The antibody Fv in this study covered a patch of β-strands and neighbouring loops on a carboxypeptidase regulatory-like domain-containing protein from a Flavobacteriales bacterium. That surface mixed exposed backbone and small hydrophobic side chains with charged and aromatic residues.

Target sequence: MIRSLPFLFLLVPLSALRAQDTLRVQVYGAVVHAVTDLPVLEALVEWYDADGHRQAVNQTNNEGRYAFFVRTTGELELRVSENGFEPYNERLSVTPGESAREFTIRLVPK

Starting Fv: VH: EVQLQESGAELMKPGASVKISCKATGYDITDYHIEWIKQRPGHSLEWIGEIDPSNGIAYYNEKVKGKVTFTADASSNTAYMQLSSLTSEDSAVYYCARLDKNTVYWGQGTTLTVSS VL: DIELTQSPATLSVTPGDSVSLSCRASQSVGNALHWYQQKSHESPRLLIKYATRLISGIPSRFSGSGSGTDFTLSINSVETEDFGVYFCQQLEAKPFTFGGGTKLDIK

Backbone model:
């Protein structure tokens, strides 16, 4: 109670600071062929914010895995593409206090 | 083959506006974002933003907010960057670029000189 | 913004020397780091994508290593065509910033 009064205009309450100060959440996982479960290497993996702005561009590694650091909580759109596959789009919600989220992506062949 | 062809060098007066074009050949410009990069003489590369030509959604580096506007015309396969209220700080080479899963394609650069 | 600090600013070498160029990020960028070469009066050319992946057509004397915050571009046995400026760029978070560059001068 007393700790929150003197600097409300300059300071964020400790609980709000913790929720607001989650600087990034790692979103990571595999990209696989939807039928065979084989990894899809070098697939392009992008994420977009709720306003449609692309925030990061990444590519799956030699094990078909990707990782992002999402800097905000809330809605995001994950887009994945590779030659020979239908484009993949998925909406995710990142909650305050999360440190990491695993998400496996299954690409549907054309 | 993919190519990005920029418009020619510009000599401009302070306070004017200029529009630099980036014509894509070898692919449909609406399939990829177009990046814009500034390079002042003696300085590093500065990412100034990008546009999604399929819907016109653009993002601007905070450092250039209010200075630049990105547009794209799908029918001419061309992206544009307009700079307004030119000053000597806007004198630079301006590149357009396209990220791809395999590589990055760069335009040849447009030299802008702003002199009184 | 994620700041990329490149060192050294200038490196003078004799052809045949091996060199390492450093790029350090102010925050982790995972592997989302590209290396470019820019020769005088030319557009940048991508050498290494995603920290370690050599671009097709780039000589195998170029290699990239590192992850997170510390990245290295290595040139094994420098050749005269390698002179120019080398830049790193991160793609982890907008704005997609570049480093200040390392100028490779060949004696």

All structures and binding effects here were computed, and would need confirming by experiment. Binder residues carry the prefix H: or L: for the heavy or light chain, target residues carry none, and numbering runs sequentially along each chain.

In the starting model, the heavy chain gathered around the loop from Gly52 to Arg54, while the light chain lay along the strand from Gln55 to Thr60 and reached across to Phe69 and Arg71. Each trial made a mutation in the incumbent, the best design so far, and was judged against it.

## Trial 1: L:L91N

The predicted effect of L:L91N was negative. In CDR-L3, L:Leu91 had packed against Val57 and formed a backbone-to-backbone hydrogen bond with it. Asparagine retains those backbone atoms but offers a polar amide to a hydrophobic neighbour, probably a poor exchange. The variant could not be placed reliably on the target.

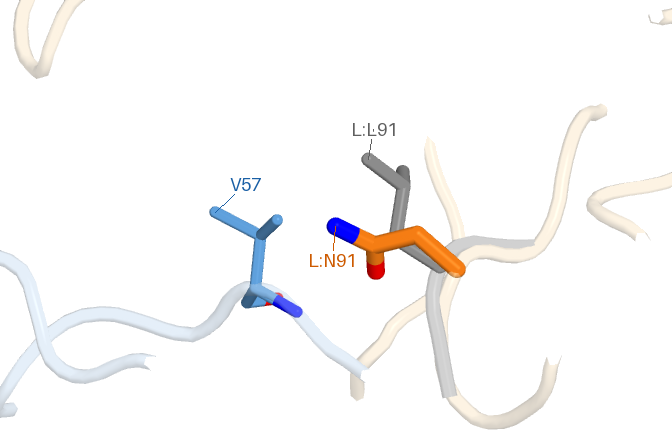
L:L91N beside Val57, overlaid on the incumbent's pose, with the old side chain in gray, the new one in orange and the target in blue. Dashes in these pictures mark polar contacts in a single prediction; the discussion ignores those that don't recur across predictions.

## Trial 2: L:F96L

With L:F96L, predicted affinity fell. The ring of L:Phe96, also in CDR-L3, had rested on Gln55 and Ala56. Leucine is hydrophobic too, but smaller and not flat, so it may have covered this stretch less well. No dependable binding arrangement emerged.

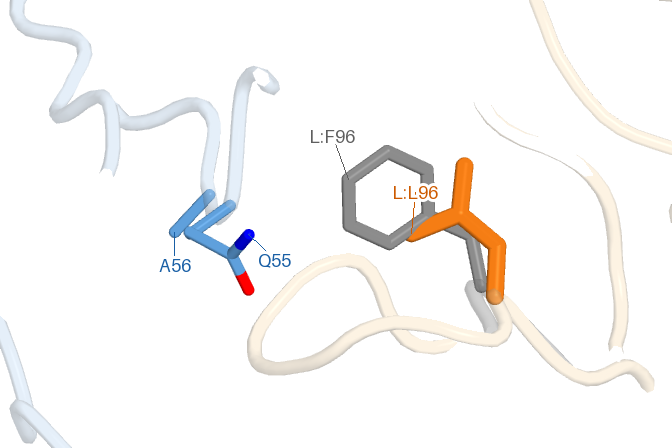
L:F96L near Gln55 and Ala56, overlaid on the incumbent's pose.

## Trial 3: L:F96Y

L:F96Y underperformed in silico. Tyrosine preserved the ring that had packed on Gln55 and Ala56 and added only a hydroxyl, yet the docking became uncertain. Together with the leucine result, this suggested a site sensitive to both shape and polarity.

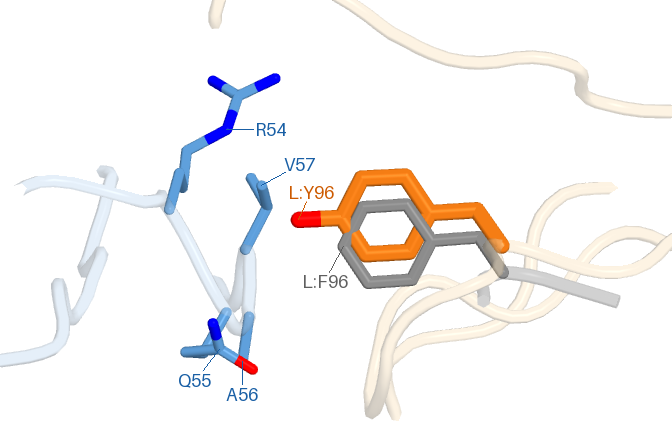
L:F96Y with the target stretch from Arg54 to Val57.

## Trial 4: H:I57H

The calculation disfavored H:I57H. In CDR-H2, H:Ile57 had leaned on Gly52 and His53. Glycine has no side chain, so a nonpolar group can lie close to its backbone, and a polar imidazole may have fitted there less well. The variant's position on the target was unresolved.

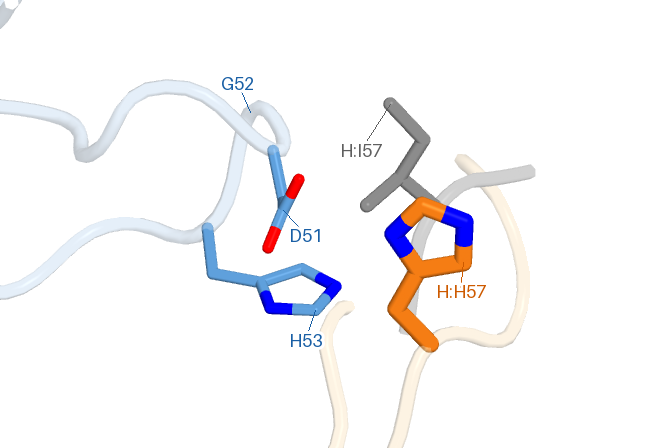
H:I57H beside Asp51, Gly52 and His53.

## Trial 5: H:L99F

H:L99F was predicted to bind worse. H:Leu99 of CDR-H3 had only grazed Arg54 and Val57. A larger ring might have filled that gap or crowded its neighbours, and the outcome hinted at crowding, although the model was too uncertain to show it.

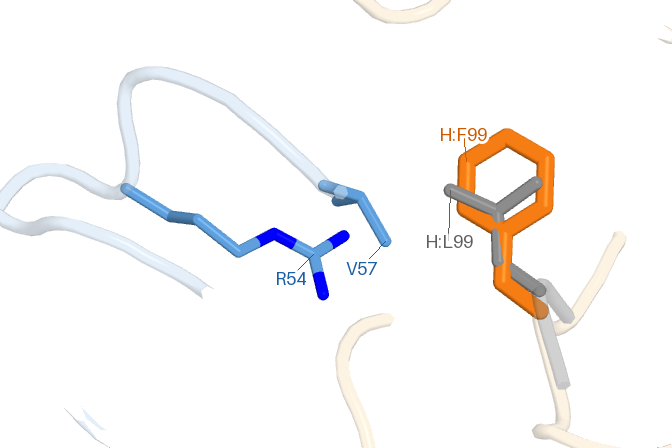
H:L99F near Arg54 and Val57.

## Trial 6: H:K101L

Predicted affinity dropped with H:K101L. This CDR-H3 lysine had formed a salt bridge with Glu82 and, through its backbone, a hydrogen bond to Gln59. No trustworthy complex was obtained, but leucine cannot pair with a carboxylate, making the missing charge a likely cause.

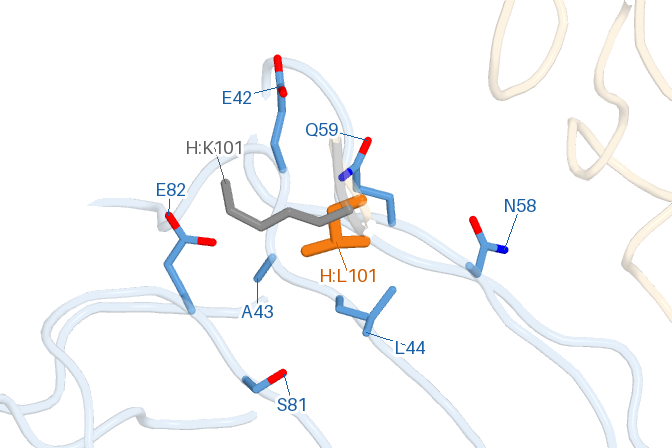
H:K101L overlaid on the incumbent's pose, among target residues including Glu42, Gln59 and Glu82.

## Trial 7: L:L91K

L:L91K had a negative predicted effect. It put a long, charged side chain where leucine had packed on Val57, and left the binding mode unclear. Burying a charge beside a valine is generally costly.

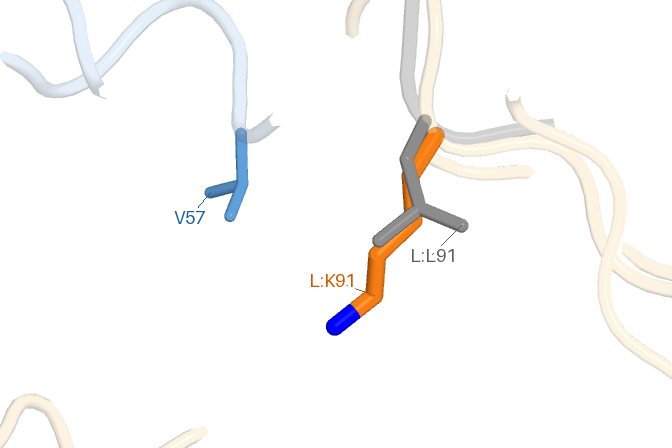
L:L91K next to Val57.

## Trial 8: L:L91I

The variant carrying L:L91I underperformed in silico and did not settle convincingly on the target. Isoleucine matches leucine in size and hydrophobicity but branches closer to the backbone. With asparagine and lysine also disfavored, the contact with Val57 seemed to depend on leucine's particular shape.

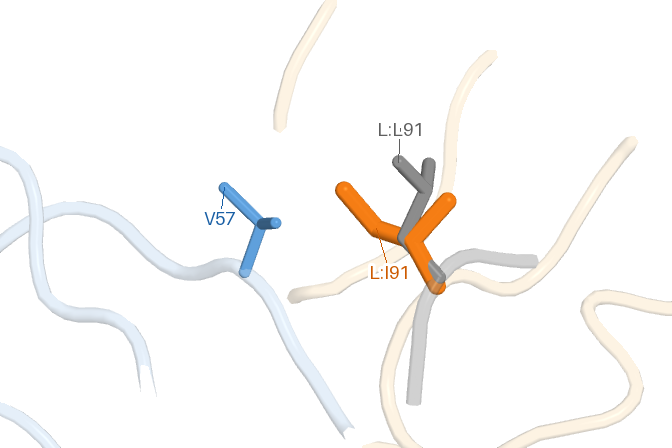
L:L91I next to Val57.

## Trial 9: H:I57V

H:I57V was disfavored by the calculation. Valine is one carbon shorter than isoleucine and may have fallen short of Gly52 and His53, though no reliable structure confirmed this. The two substitutions here suggested a need for both reach and nonpolar character.

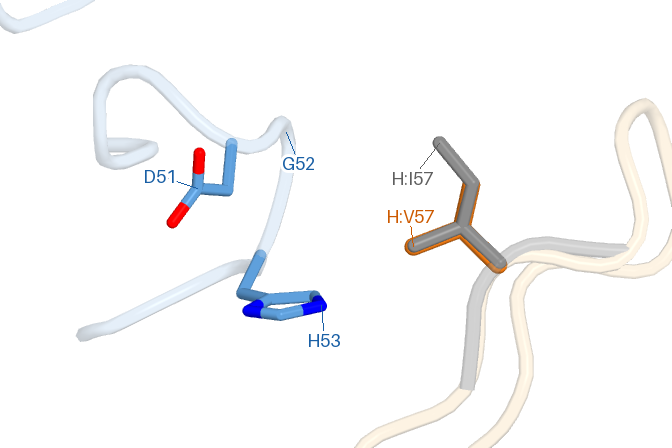
H:I57V beside Asp51, Gly52 and His53.

## Trial 10: L:G30Y

With L:G30Y, predicted affinity rose. L:Gly30 in CDR-L1 had made no lasting contact, whereas the tyrosine packed against Tyr66 and Ala67. Elsewhere, L:Glu92 gained a hydrogen bond to Asn58, while L:Gln27 lost its bond to Arg71 and L:Tyr50 stopped packing on Val57. The newly covered surface apparently outweighed those losses, and this variant became the incumbent.

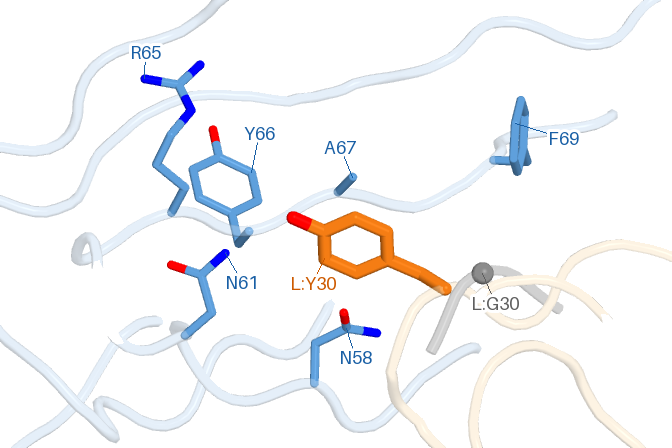
L:G30Y with target residues including Asn61, Tyr66 and Ala67.

## Trial 11: L:E92F

L:E92F, added to the new incumbent, was predicted to bind far worse. L:Glu92 in CDR-L3 had hydrogen-bonded to Asn58 and the backbone of Phe69 while packing on Phe68. Despite those aromatic neighbours, phenylalanine yielded no credible complex. Its ring lacks hydrogen-bonding groups and may also have been too bulky.

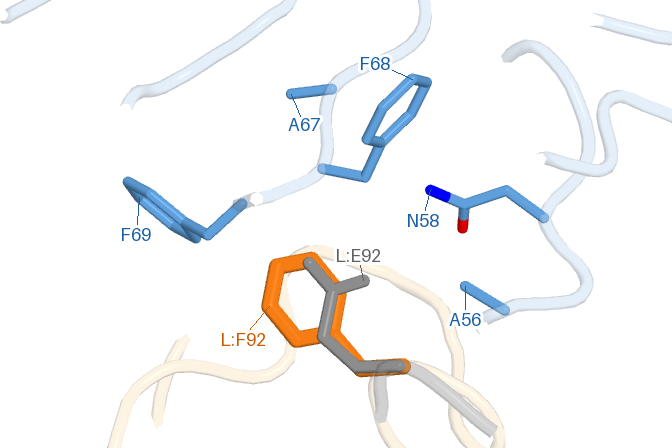
L:E92F near Asn58, Phe68 and Phe69.

## Trial 12: L:F96Y

Tried again, now alongside L:Tyr30, L:F96Y had a strongly negative predicted effect. In this incumbent L:Phe96 packed on Val57 as well as Gln55 and Ala56, and tyrosine once more left the docking in doubt. The repeat supported the idea of a snug site with no room or partner for a hydroxyl.

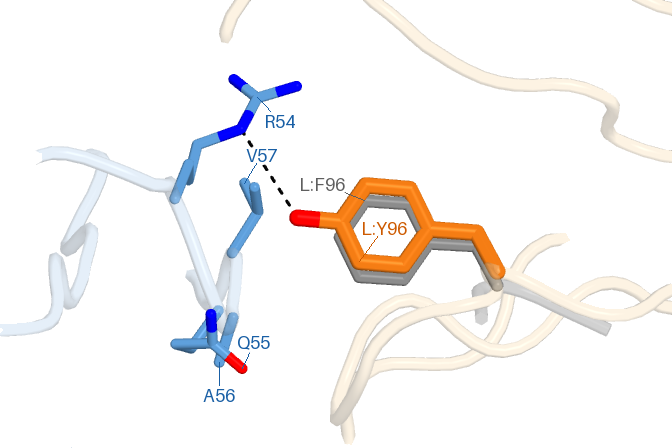
L:F96Y in the L:Tyr30 background, with Arg54, Gln55, Ala56 and Val57.

## Trial 13: H:E35R

Predicted affinity fell sharply with H:E35R. H:Glu35 of CDR-H1 had made a salt bridge with Arg54. Reversing the charge would set arginine against arginine, so repulsion and added bulk plausibly explained why no firm placement was found.

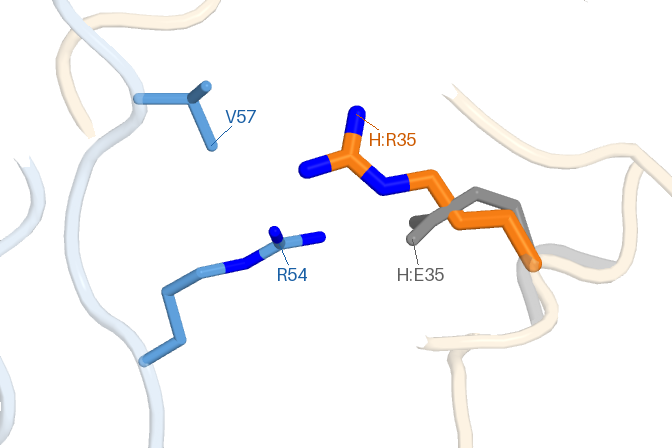
H:E35R near Arg54 and Val57, overlaid on the incumbent's pose.

## Trial 14: L:E92D

L:E92D outperformed the incumbent in silico. The shorter acid gave up glutamate's contacts with Asn58, Phe68 and Phe69 and formed a salt bridge with Arg71. Nearby, L:Gln27 regained its hydrogen bond to Arg71 and packed on Arg24, and L:Ser28 packed on Phe69. Keeping the charge on a shorter side chain may have let CDR-L1 settle closer. The mutation was carried forward with L:G30Y.

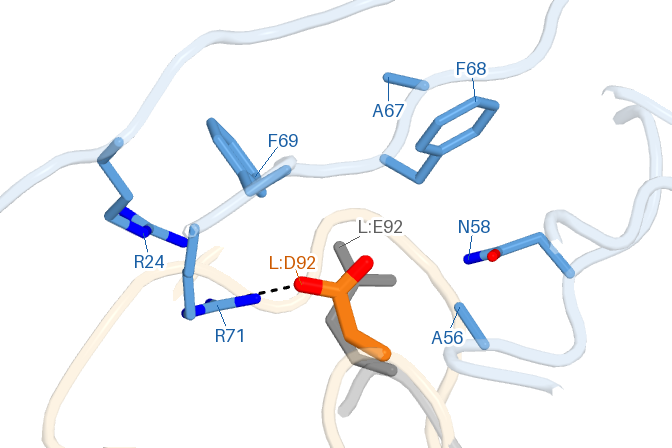
L:E92D with target residues including Arg24, Asn58, Phe69 and Arg71.

## Trial 15: L:N31G

The calculation strongly disfavored L:N31G. L:Asn31 in CDR-L1 had hydrogen-bonded to the backbone of Gln59, whereas glycine made no persistent contact. L:Tyr30 picked up a hydrogen bond to Gln26 and packing on Phe69, but L:Gln27 lost its hold on Arg24 and Arg71. The asparagine therefore seemed to anchor the loop, which flexible glycine could not do.

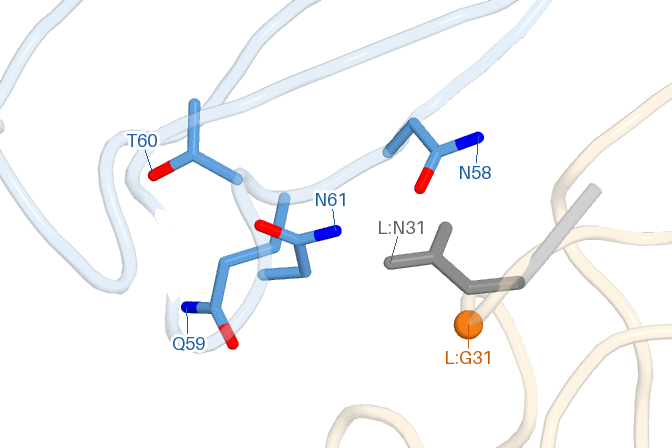
L:N31G beside the target stretch from Asn58 to Asn61.

## Trial 16: L:K94V

L:K94V was predicted to bind far better. In CDR-L3, lysine and valine alike packed on Gln55 and made a backbone-to-backbone hydrogen bond with it, so the contacts did not explain the gain. Valine's preference for an extended backbone may have steadied that pairing, or removing a positive charge near Arg54 may have helped. The mutation was kept.

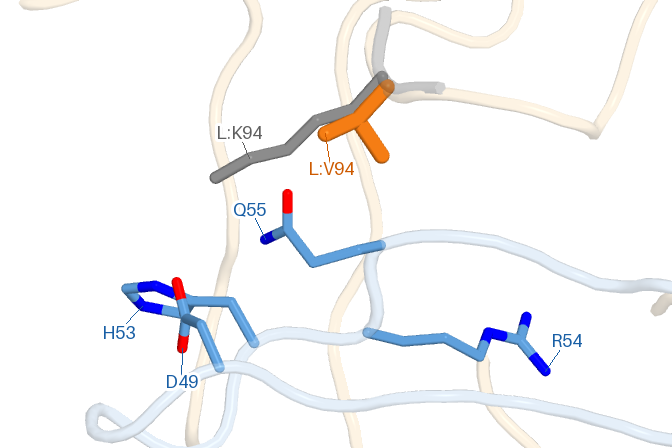
L:K94V near Asp49, His53, Arg54 and Gln55.

## The resulting design

The best design overall carried L:G30Y + L:E92D + L:K94V. It had a confidently modelled interface and far outperformed the starting Fv in silico.

Final Fv: VH: EVQLQESGAELMKPGASVKISCKATGYDITDYHIEWIKQRPGHSLEWIGEIDPSNGIAYYNEKVKGKVTFTADASSNTAYMQLSSLTSEDSAVYYCARLDKNTVYWGQGTTLTVSS VL: DIELTQSPATLSVTPGDSVSLSCRASQSVYNALHWYQQKSHESPRLLIKYATRLISGIPSRFSGSGSGTDFTLSINSVETEDFGVYFCQQLDAVPFTFGGGTKLDIK

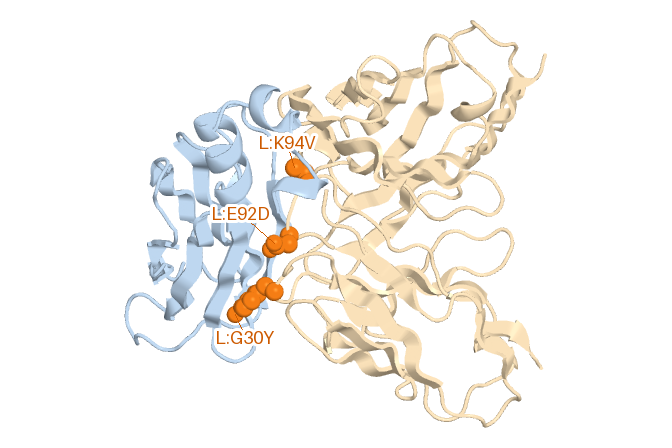
The final complex, with the target in pale blue, the binder in pale orange and the mutated side chains as orange spheres.

## What this target wants from a binder

Along the strand from Gln55 to Gln59, the predictions favored backbone pairing supported by closely fitted hydrophobic side chains. L:Val94 paired with Gln55, L:Leu91 paired with Val57, and L:Phe96 covered the stretch between them. L:Asn31 supplied an amide for the backbone of Gln59. L:Tyr50 and L:Arg53 added further hydrogen bonds in this region but were never varied.

Around that core, the calculations favored complementary charges: H:Glu35, joined by the untested H:Glu50, for Arg54, and H:Lys101 for Glu82. A short acid was preferred at L:92, although its partner varied, being Arg71 when it was introduced and Asn58 in the final model. Tyrosine at L:30 extended the interface over Tyr66 and Ala67, and isoleucine suited H:57 against Gly52.

The predictions argued against removing or reversing the paired charges, placing phenylalanine at H:99 or L:92, and cutting L:31 back to glycine. Even conservative swaps at L:91, L:96 and H:57 were disfavored. The predicted gains came instead from covering unused surface and adjusting the CDR-L3 side chains around those core residues.